Student: The target is 3-deoxy-D-manno-octulosonic acid kinase from Xanthomonadales.

Target sequence: MNRSEIPSQASETVQESRVTDARGALLFDRRRIAQADRLLLEPQHWAGRGRMEVARGGRGAVCFVRGEFGEAVIRHYRRGGLVGRVIRDLYLWTGEDGNRAFREFRLLAKLRDLGLPVPAPLAAGYARAGLFYRADLMTLAIPESRTLAQWLADGEAASFDWSGLGRLLARFHAAGAFHADLNAHNVMRDGAGALWLIDFDRGDLRDPALGWQRANLQRLARSLRKLGLQGEALTPAWSALSMGYAEAGGSAAACELKPA

Starting binder: MMTEREVVEELLEESGEEYSEEDVEDDLEEVSGLVDAFEENYGISKEEFLKFFKKQVQKPEEERGGNKKFFDELFEELLNK

In silico complex, binder last:
Amino acid sequence: MNRSEIPSQASETVQESRVTDARGALLFDRRRIAQADRLLLEPQHWAGRGRMEVARGGRGAVCFVRGEFGEAVIRHYRRGGLVGRVIRDLYLWTGEDGNRAFREFRLLAKLRDLGLPVPAPLAAGYARAGLFYRADLMTLAIPESRTLAQWLADGEAASFDWSGLGRLLARFHAAGAFHADLNAHNVMRDGAGALWLIDFDRGDLRDPALGWQRANLQRLARSLRKLGLQGEALTPAWSALSMGYAEAGGSAAACELKPA
Amino acid sequence: MMTEREVVEELLEESGEEYSEEDVEDDLEEVSGLVDAFEENYGISKEEFLKFFKKQVQKPEEERGGNKKFFDELFEELLNK
Repeated sequence: MNRSEIPSQASETVQESRVTDARGALLFDRRRIAQADRLLLEPQHWAGRGRMEVARGGRGAVCFVRGEFGEAVIRHYRRGGLVGRVIRDLYLWTGEDGNRAFREFRLLAKLRDLGLPVPAPLAAGYARAGLFYRADLMTLAIPESRTLAQWLADGEAASFDWSGLGRLLARFHAAGAFHADLNAHNVMRDGAGALWLIDFDRGDLRDPALGWQRANLQRLARSLRKLGLQGEALTPAWSALSMGYAEAGGSAAACELKPA
Repeated sequence: MMTEREVVEELLEESGEEYSEEDVEDDLEEVSGLVDAFEENYGISKEEFLKFFKKQVQKPEEERGGNKKFFDELFEELLNK
């Protein structure tokens, strides 16, 4: 067999296409979606066709939809923190390439080209509202998945694959995959036991550096503590995670934790 | 007058919930972006915007109304002269 003629990586590459309408524009992967319009990103469109389910919990509603691409998730970008208390879902317009949905779509495409386990981007769209915009992202669903936060809530922390998560985080960090909000809700395990990172809003690719790698891990540890792994309960999980991280080539210093 | 950071820290402290330096930096980035945008596009000074923003966040949850109410009140208080 000729190695140069095996096109498996090319078959996974996102083929970005763009369409416009009166309110803005969408990106989509033309390998997975033949035609795209704004209705693709509108949950009511899918609900009217009997192809939508709403999953409650976490930070806002997540809409699962079914189409020719399989199962997908539509996520509406919402503001958090102090701003989120007064502005629900409007973001400052700074140009098309800078909108959160297009940036995340393109980042996910790059991370998948690097072989990292993140959801495949299907579509991303924005709609202008004066100086602001609203945005949505559509990604392939991860089959039979549960978040780490769900594992903790179910009392199953001891059975979670902590060393595997450590190895995974080292792979992301070695590739320069910065996650802006690494926490237990953004780590998933699928039905086959594989681990994934999700929600790369405000993420990017940057040079590997101890500072941001440590900040990512500290944010994850803080999330675990808030979800019930306090004091002695965190120690076995974090020790296993730290060993996995170092085994995969990560810096042991990145796993050092500050007190809460 | 209070800085952007001082406003963010005061509002986080008033919430009564624990917060980290990372929470402060995240909120500061978002608030600073709004401050800059309104100064550049509407001529609203940083001081005026921060006073307005702080007042809006301090409202009881049931009075906050979302996007429309925020912008209606912004127009009334800072742009309607």

Tutor: All structures and shifts in binding here are computed predictions, with no measurement to confirm them.

Student: The first step changes the binder by Q56->I and F70->Y. Q56, in helix 3, grazes target V86, while F70, in helix 4, rests on target V86 and I87. What happens?

Tutor: The pair comes out behind in the prediction. I56 now sits against target V86, but Y70 holds no steady contact. Its added hydroxyl may suit that greasy patch poorly, though either change could be responsible.

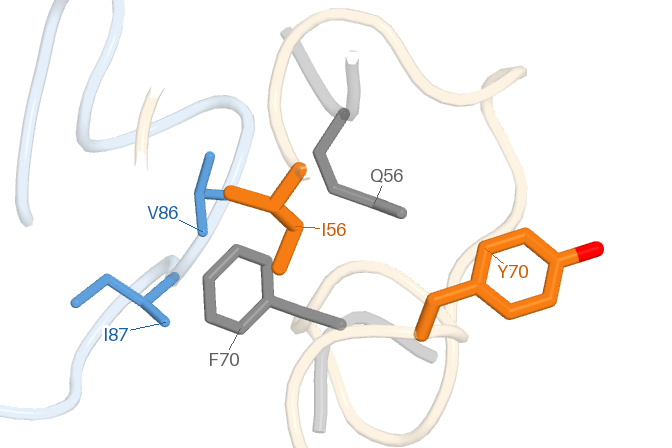
F70->Y and Q56->I near target V86 and I87, with old side chains gray, new ones orange and target residues blue. Only one of the repeated predictions is pictured each time, with dashes for its possible hydrogen bonds; the text follows the consensus of the predictions, so the two can differ.

Student: What about E30->I with R64->K? E30, in helix 2, forms salt bridges with target R79 and R100, and loop residue R64 lies against the like-charged target R85.

Tutor: This falls behind the starting binder, which is still the working design. I30 touches target R79 and V83 but cannot pair with a charge, and K64 only brushes the target. Binder D26 also loses its bridge to target R219. The missing salt bridges are the likely cost.

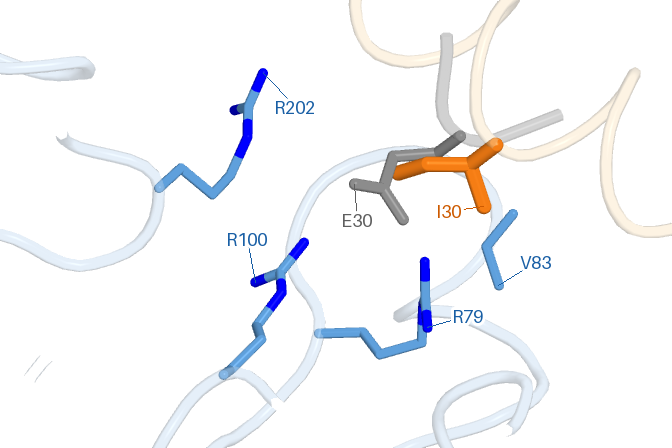
E30->I beside target R79, V83 and R100.

Student: And S15->G with D27->K? S15, in helix 1, skims target R85. D27, in helix 2, lies against target L82 and hydrogen-bonds to its backbone.

Tutor: The prediction puts it far behind. G15 has no steady contact, and K27 still touches target L82 but without the hydrogen bond. Lysine cannot accept such a bond as aspartate can, which may explain much of the drop.

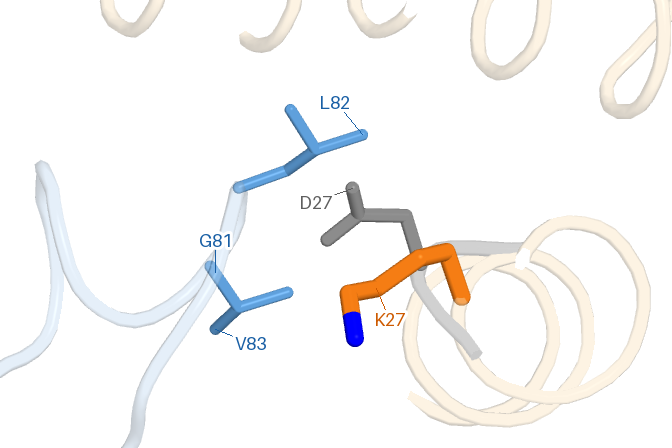
D27->K next to target G81, L82 and V83.

Student: In helix 2, G33 hardly reaches target L92, and L34 covers target V83 and I87. How do G33->A and L34->I fare?

Tutor: They come out about level. A33 stays marginal, while I34 keeps target V83 and trades I87 for L92. A hydrophobic side chain of the same size seems to serve equally well.

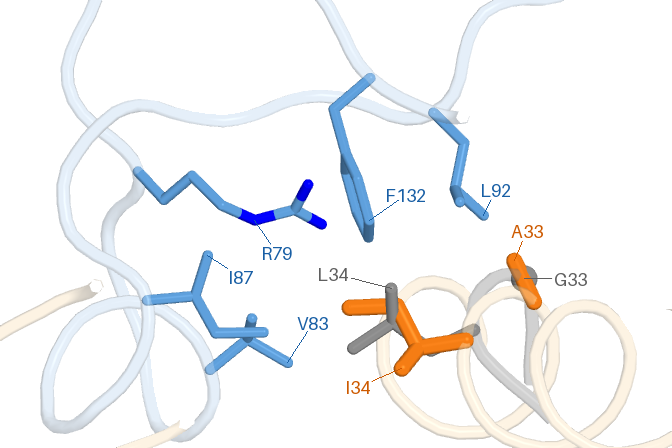
L34->I and G33->A among target V83, I87 and L92.

Student: Next are Q56->M, at the edge of target V86, and N67->D. N67, in helix 4, hydrogen-bonds to target D89 and the R88 backbone, and touches L90.

Tutor: Again the prediction is roughly even. M56 still only grazes target V86. D67 keeps the backbone bond and gains a salt bridge to target R134, but sits near the negative target D89, so attraction and repulsion may cancel.

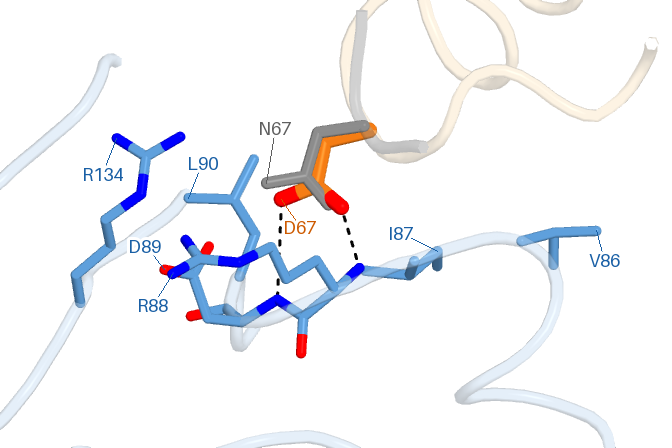
N67->D with target R88, D89, L90 and R134.

Student: Suppose the changes are D27->N, at the bond to target L82's backbone, and A37->P, where helix 2 meets target L92?

Tutor: That step comes out about level too. N27 preserves the hydrogen bond and P37 still meets target L92, although binder E30 loses its bridge to target R100. This suggests that position 27 needs an acceptor more than a charge.

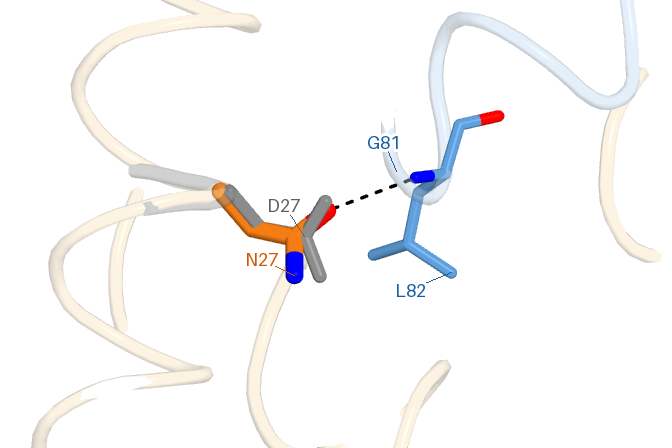
D27->N by target G81 and L82, with the old binder laid onto the new pose.

Student: How about N67->R with F71->Y? N67 has its bonds to target R88 and D89, and F71, a helical turn along, lies on target L90 and F132.

Tutor: It comes out behind. R67 forms a salt bridge with target D89, but gives up the backbone bond and approaches the positive target R88 and R134. Y71 retains only target F132. Both changes plausibly contribute.

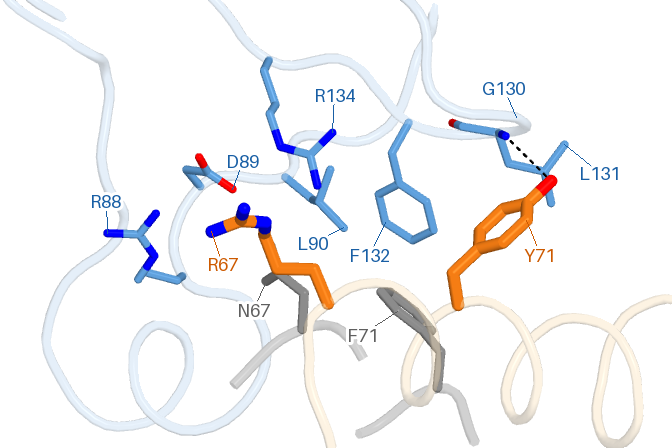
N67->R and F71->Y near target R88, D89, F132 and R134.

Student: What if N67->R is paired with V8->A instead? V8, in helix 1, leans on target L82.

Tutor: Then the design lands far behind in the prediction, and its placement on the target is too uncertain to read contacts from. Trimming the valine may loosen the cover over target L82, adding to any cost of the arginine.

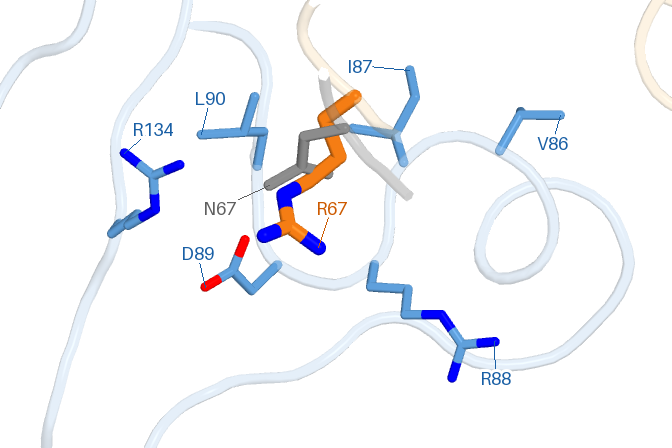
N67->R with target R88, D89, L90 and R134.

Student: Now take L34->V and Q56->F. L34 rests on target V83 and I87, and Q56 just reaches target V86.

Tutor: These come out far behind. F56 settles against target V86, but V34 reaches only target V83. Since isoleucine appears tolerated at 34, valine may be too short, though the bulky ring at 56 could also be to blame.

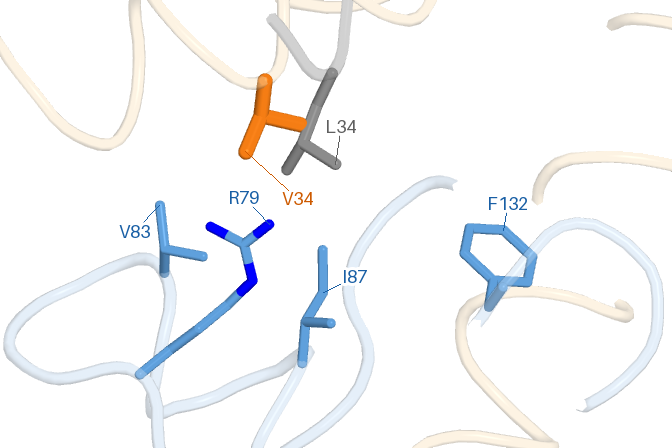
L34->V beside target V83, I87 and F132.

Student: And N67->L with F71->M, replacing the asparagine bonded to target R88 and D89 and the ring on target L90 and F132?

Tutor: The prediction leaves this far behind the working design. L67 touches target L90 and F132 but its side chain cannot hydrogen-bond, and M71 scarcely reaches target F132. Losing polar anchoring and aromatic packing together is the probable cause.

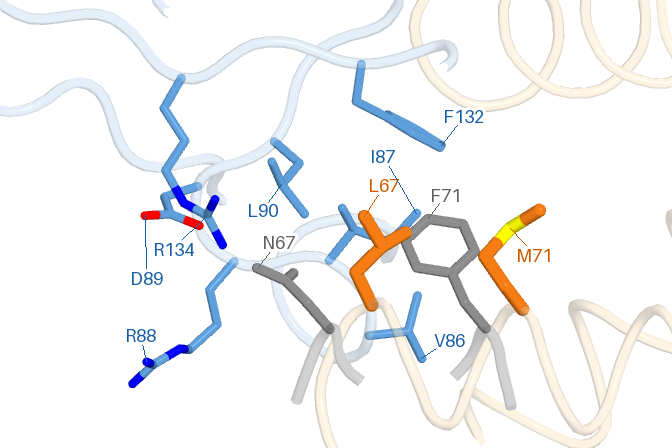
N67->L and F71->M among target R88, D89, L90 and F132.

Student: What of D26->F and K69->G? D26, in helix 2, has a salt bridge to target R219, while K69, in helix 4, has no steady target contact.

Tutor: This pair comes out ahead in the prediction and becomes the working design. F26 lies against target G80 and R202, and binder D23 takes over the bridge to target R219. G69 makes no lasting contact. Glycine leaves backbone exposed for a flat ring to cover, so F26 on target G80 is the likelier source of the gain, though the step does not isolate it.

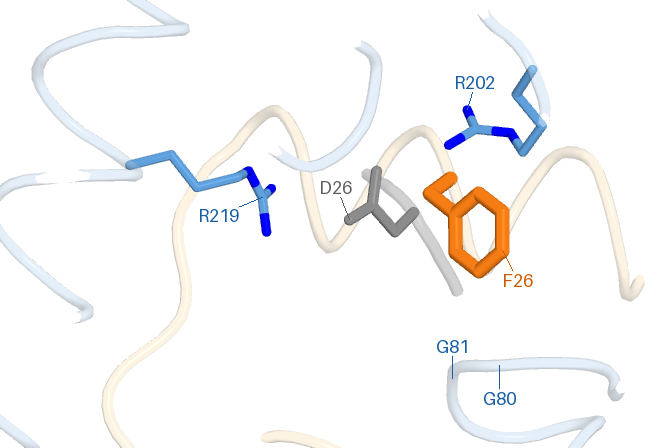
D26->F with target G80, G81, R202 and R219.

Student: From that design, how do E17->I and D27->A do? Loop residue E17 pairs with target K226, and D27 touches target G81 and L82, bonding to the latter's backbone.

Tutor: They come out behind. I17 has no steady partner and A27 only skims target L82, while binder V8, F26 and Q56 also lose contacts. Removing the salt bridge and the backbone bond may loosen the surrounding fit.

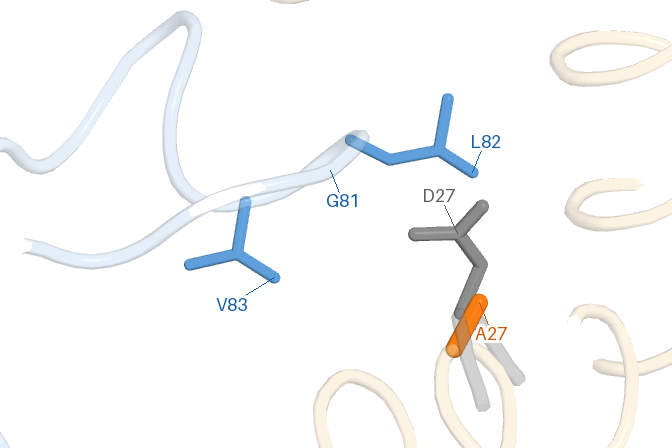
D27->A next to target G81, L82 and V83.

Student: What happens when G33->A and N67->D come together? G33 is at the fringe of target L92, and N67 still bonds to target R88 and D89.

Tutor: The result is about level, so neither is kept. A33 remains peripheral, and D67 again holds the backbone bond, with target R134 attracting it and target D89 presumably repelling it. Of the residues tried at 67, those that keep this bond appear to be tolerated.

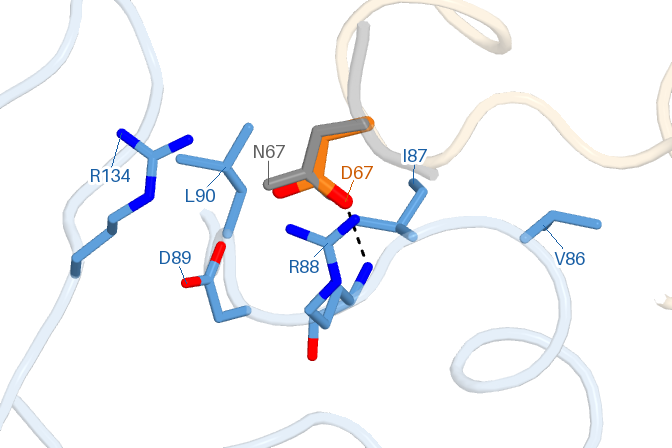
N67->D beside target R88, D89 and R134.

Student: Consider L11->E and E22->D. L11, in helix 1, sits on target L82, and E22, in helix 2, lightly touches target A215 and R219.

Tutor: In the prediction this falls far behind. D22 gains salt bridges to target R219 and R222, but binder D23 loses its own to R219. E11 still meets target L82, and pressing a charge against that leucine is probably the larger penalty.

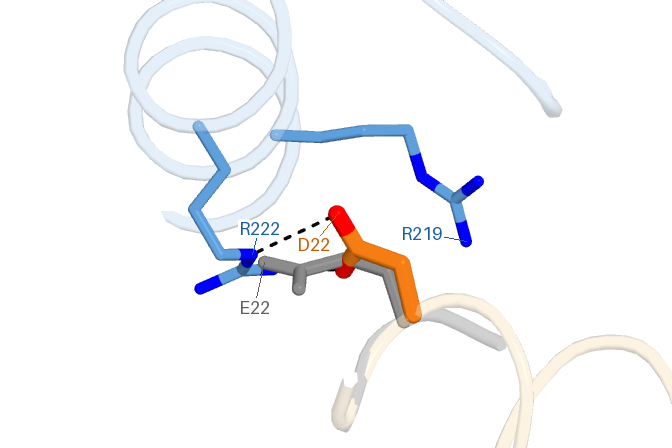
E22->D near target R219 and R222, with the old binder laid onto the new pose.

Student: And S15->T with E39->K? S15 grazes target R85, and E39, in helix 2, has no consistent contact with the target.

Tutor: The step comes out ahead, and both changes join the working design. T15 still only grazes target R85, and K39 finds no steady partner, so their own contacts do not explain the gain. Binder E18 acquires a salt bridge to target R225, perhaps an indirect effect.

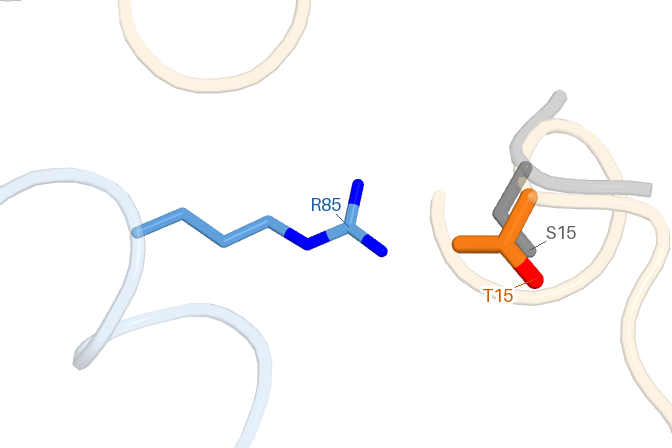
S15->T beside target R85.

Student: How about L11->I and V57->K? L11 presses on target L82, and V57, in helix 3, on target V86.

Tutor: That comes out far behind, with no reliable placement on the target. Lysine may bring a charge into a hydrophobic contact, and the branching of isoleucine may fit poorly, but there are no trustworthy contacts to decide between them.

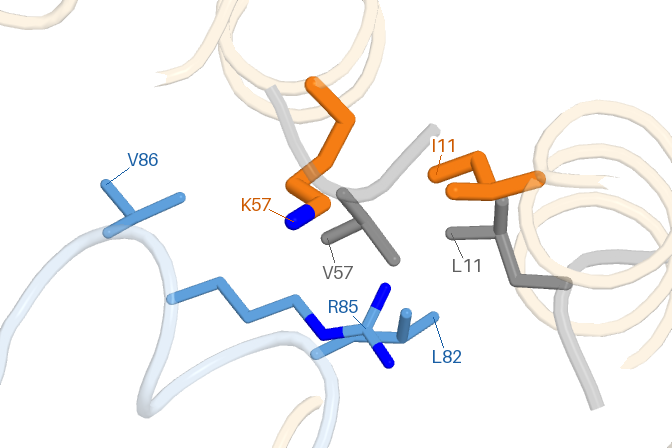
V57->K and L11->I near target L82, R85 and V86.

Student: What about F26->D with D27->M? F26 covers target G80, G81 and R202, and D27 holds its bond to target L82's backbone.

Tutor: The prediction places it far behind. D26 regains the bridge to target R219 but gives up the ring's packing. M27 touches target G81 and L82 without the hydrogen bond, and binder E17 and E18 lose bonds to target K226 and R222. Both changes likely cost something.

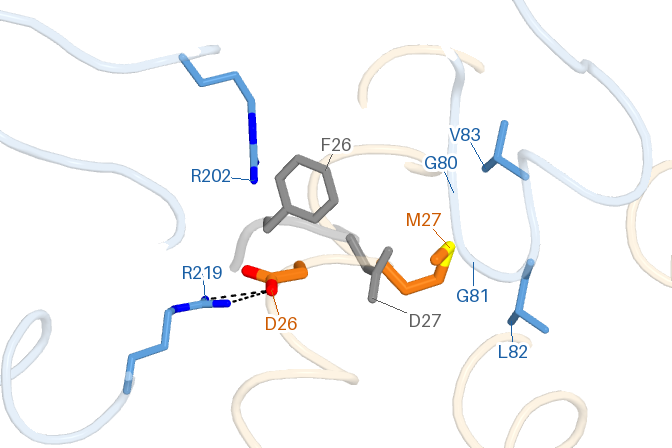
D27->M and F26->D among target G80, G81, L82, R202 and R219.

Student: Which design is best overall?

Tutor: The one carrying S15->T, D26->F, E39->K and K69->G. It comes out far ahead of the start in the prediction, with a confidently modelled interface.

Final binder: MMTEREVVEELLEETGEEYSEEDVEFDLEEVSGLVDAFKENYGISKEEFLKFFKKQVQKPEEERGGNKGFFDELFEELLNK

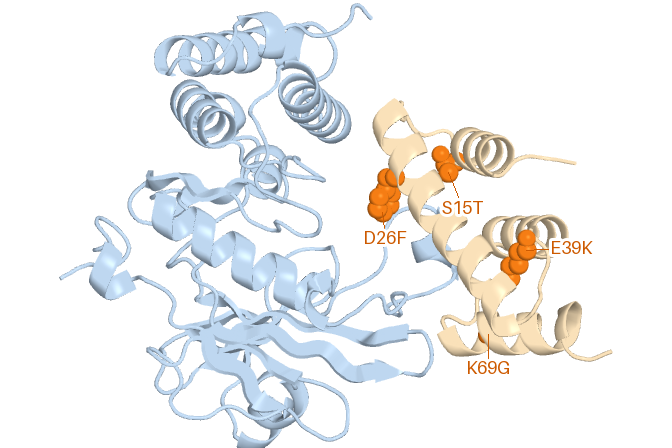
The whole final complex, with the target pale blue, the binder pale orange and side chains that differ from the start as orange spheres.

Student: So what does this target want from a binder?

Tutor: The predictions favor a broad hydrophobic face. Binder V8, L11, L12 and F53 surround target L82, while binder L34, F53, V57 and F70 cover target V83, V86 and I87. Binder F38 and F71 meet target F132, and an aromatic ring at binder 26 appears to suit target G80, G81 and R202.

They also favor small hydrogen-bond acceptors, aspartate or asparagine, at binder 27 and 67, to hold the target backbone at L82 and R88. Acidic residues match the target's positive patches: binder E30 pairs with target R79 and R100, and binder E17, E18 and D23 with the target helix bearing R219, R222, R225 and K226.

Because the changes come in pairs, blame for any single one is an inference. Still, the predictions disfavor designs that put charges or hydroxyls into the hydrophobic contacts, shorten the side chains at binder 8 or 34, remove the acid at 30, or give up the backbone bond at 27 or 67.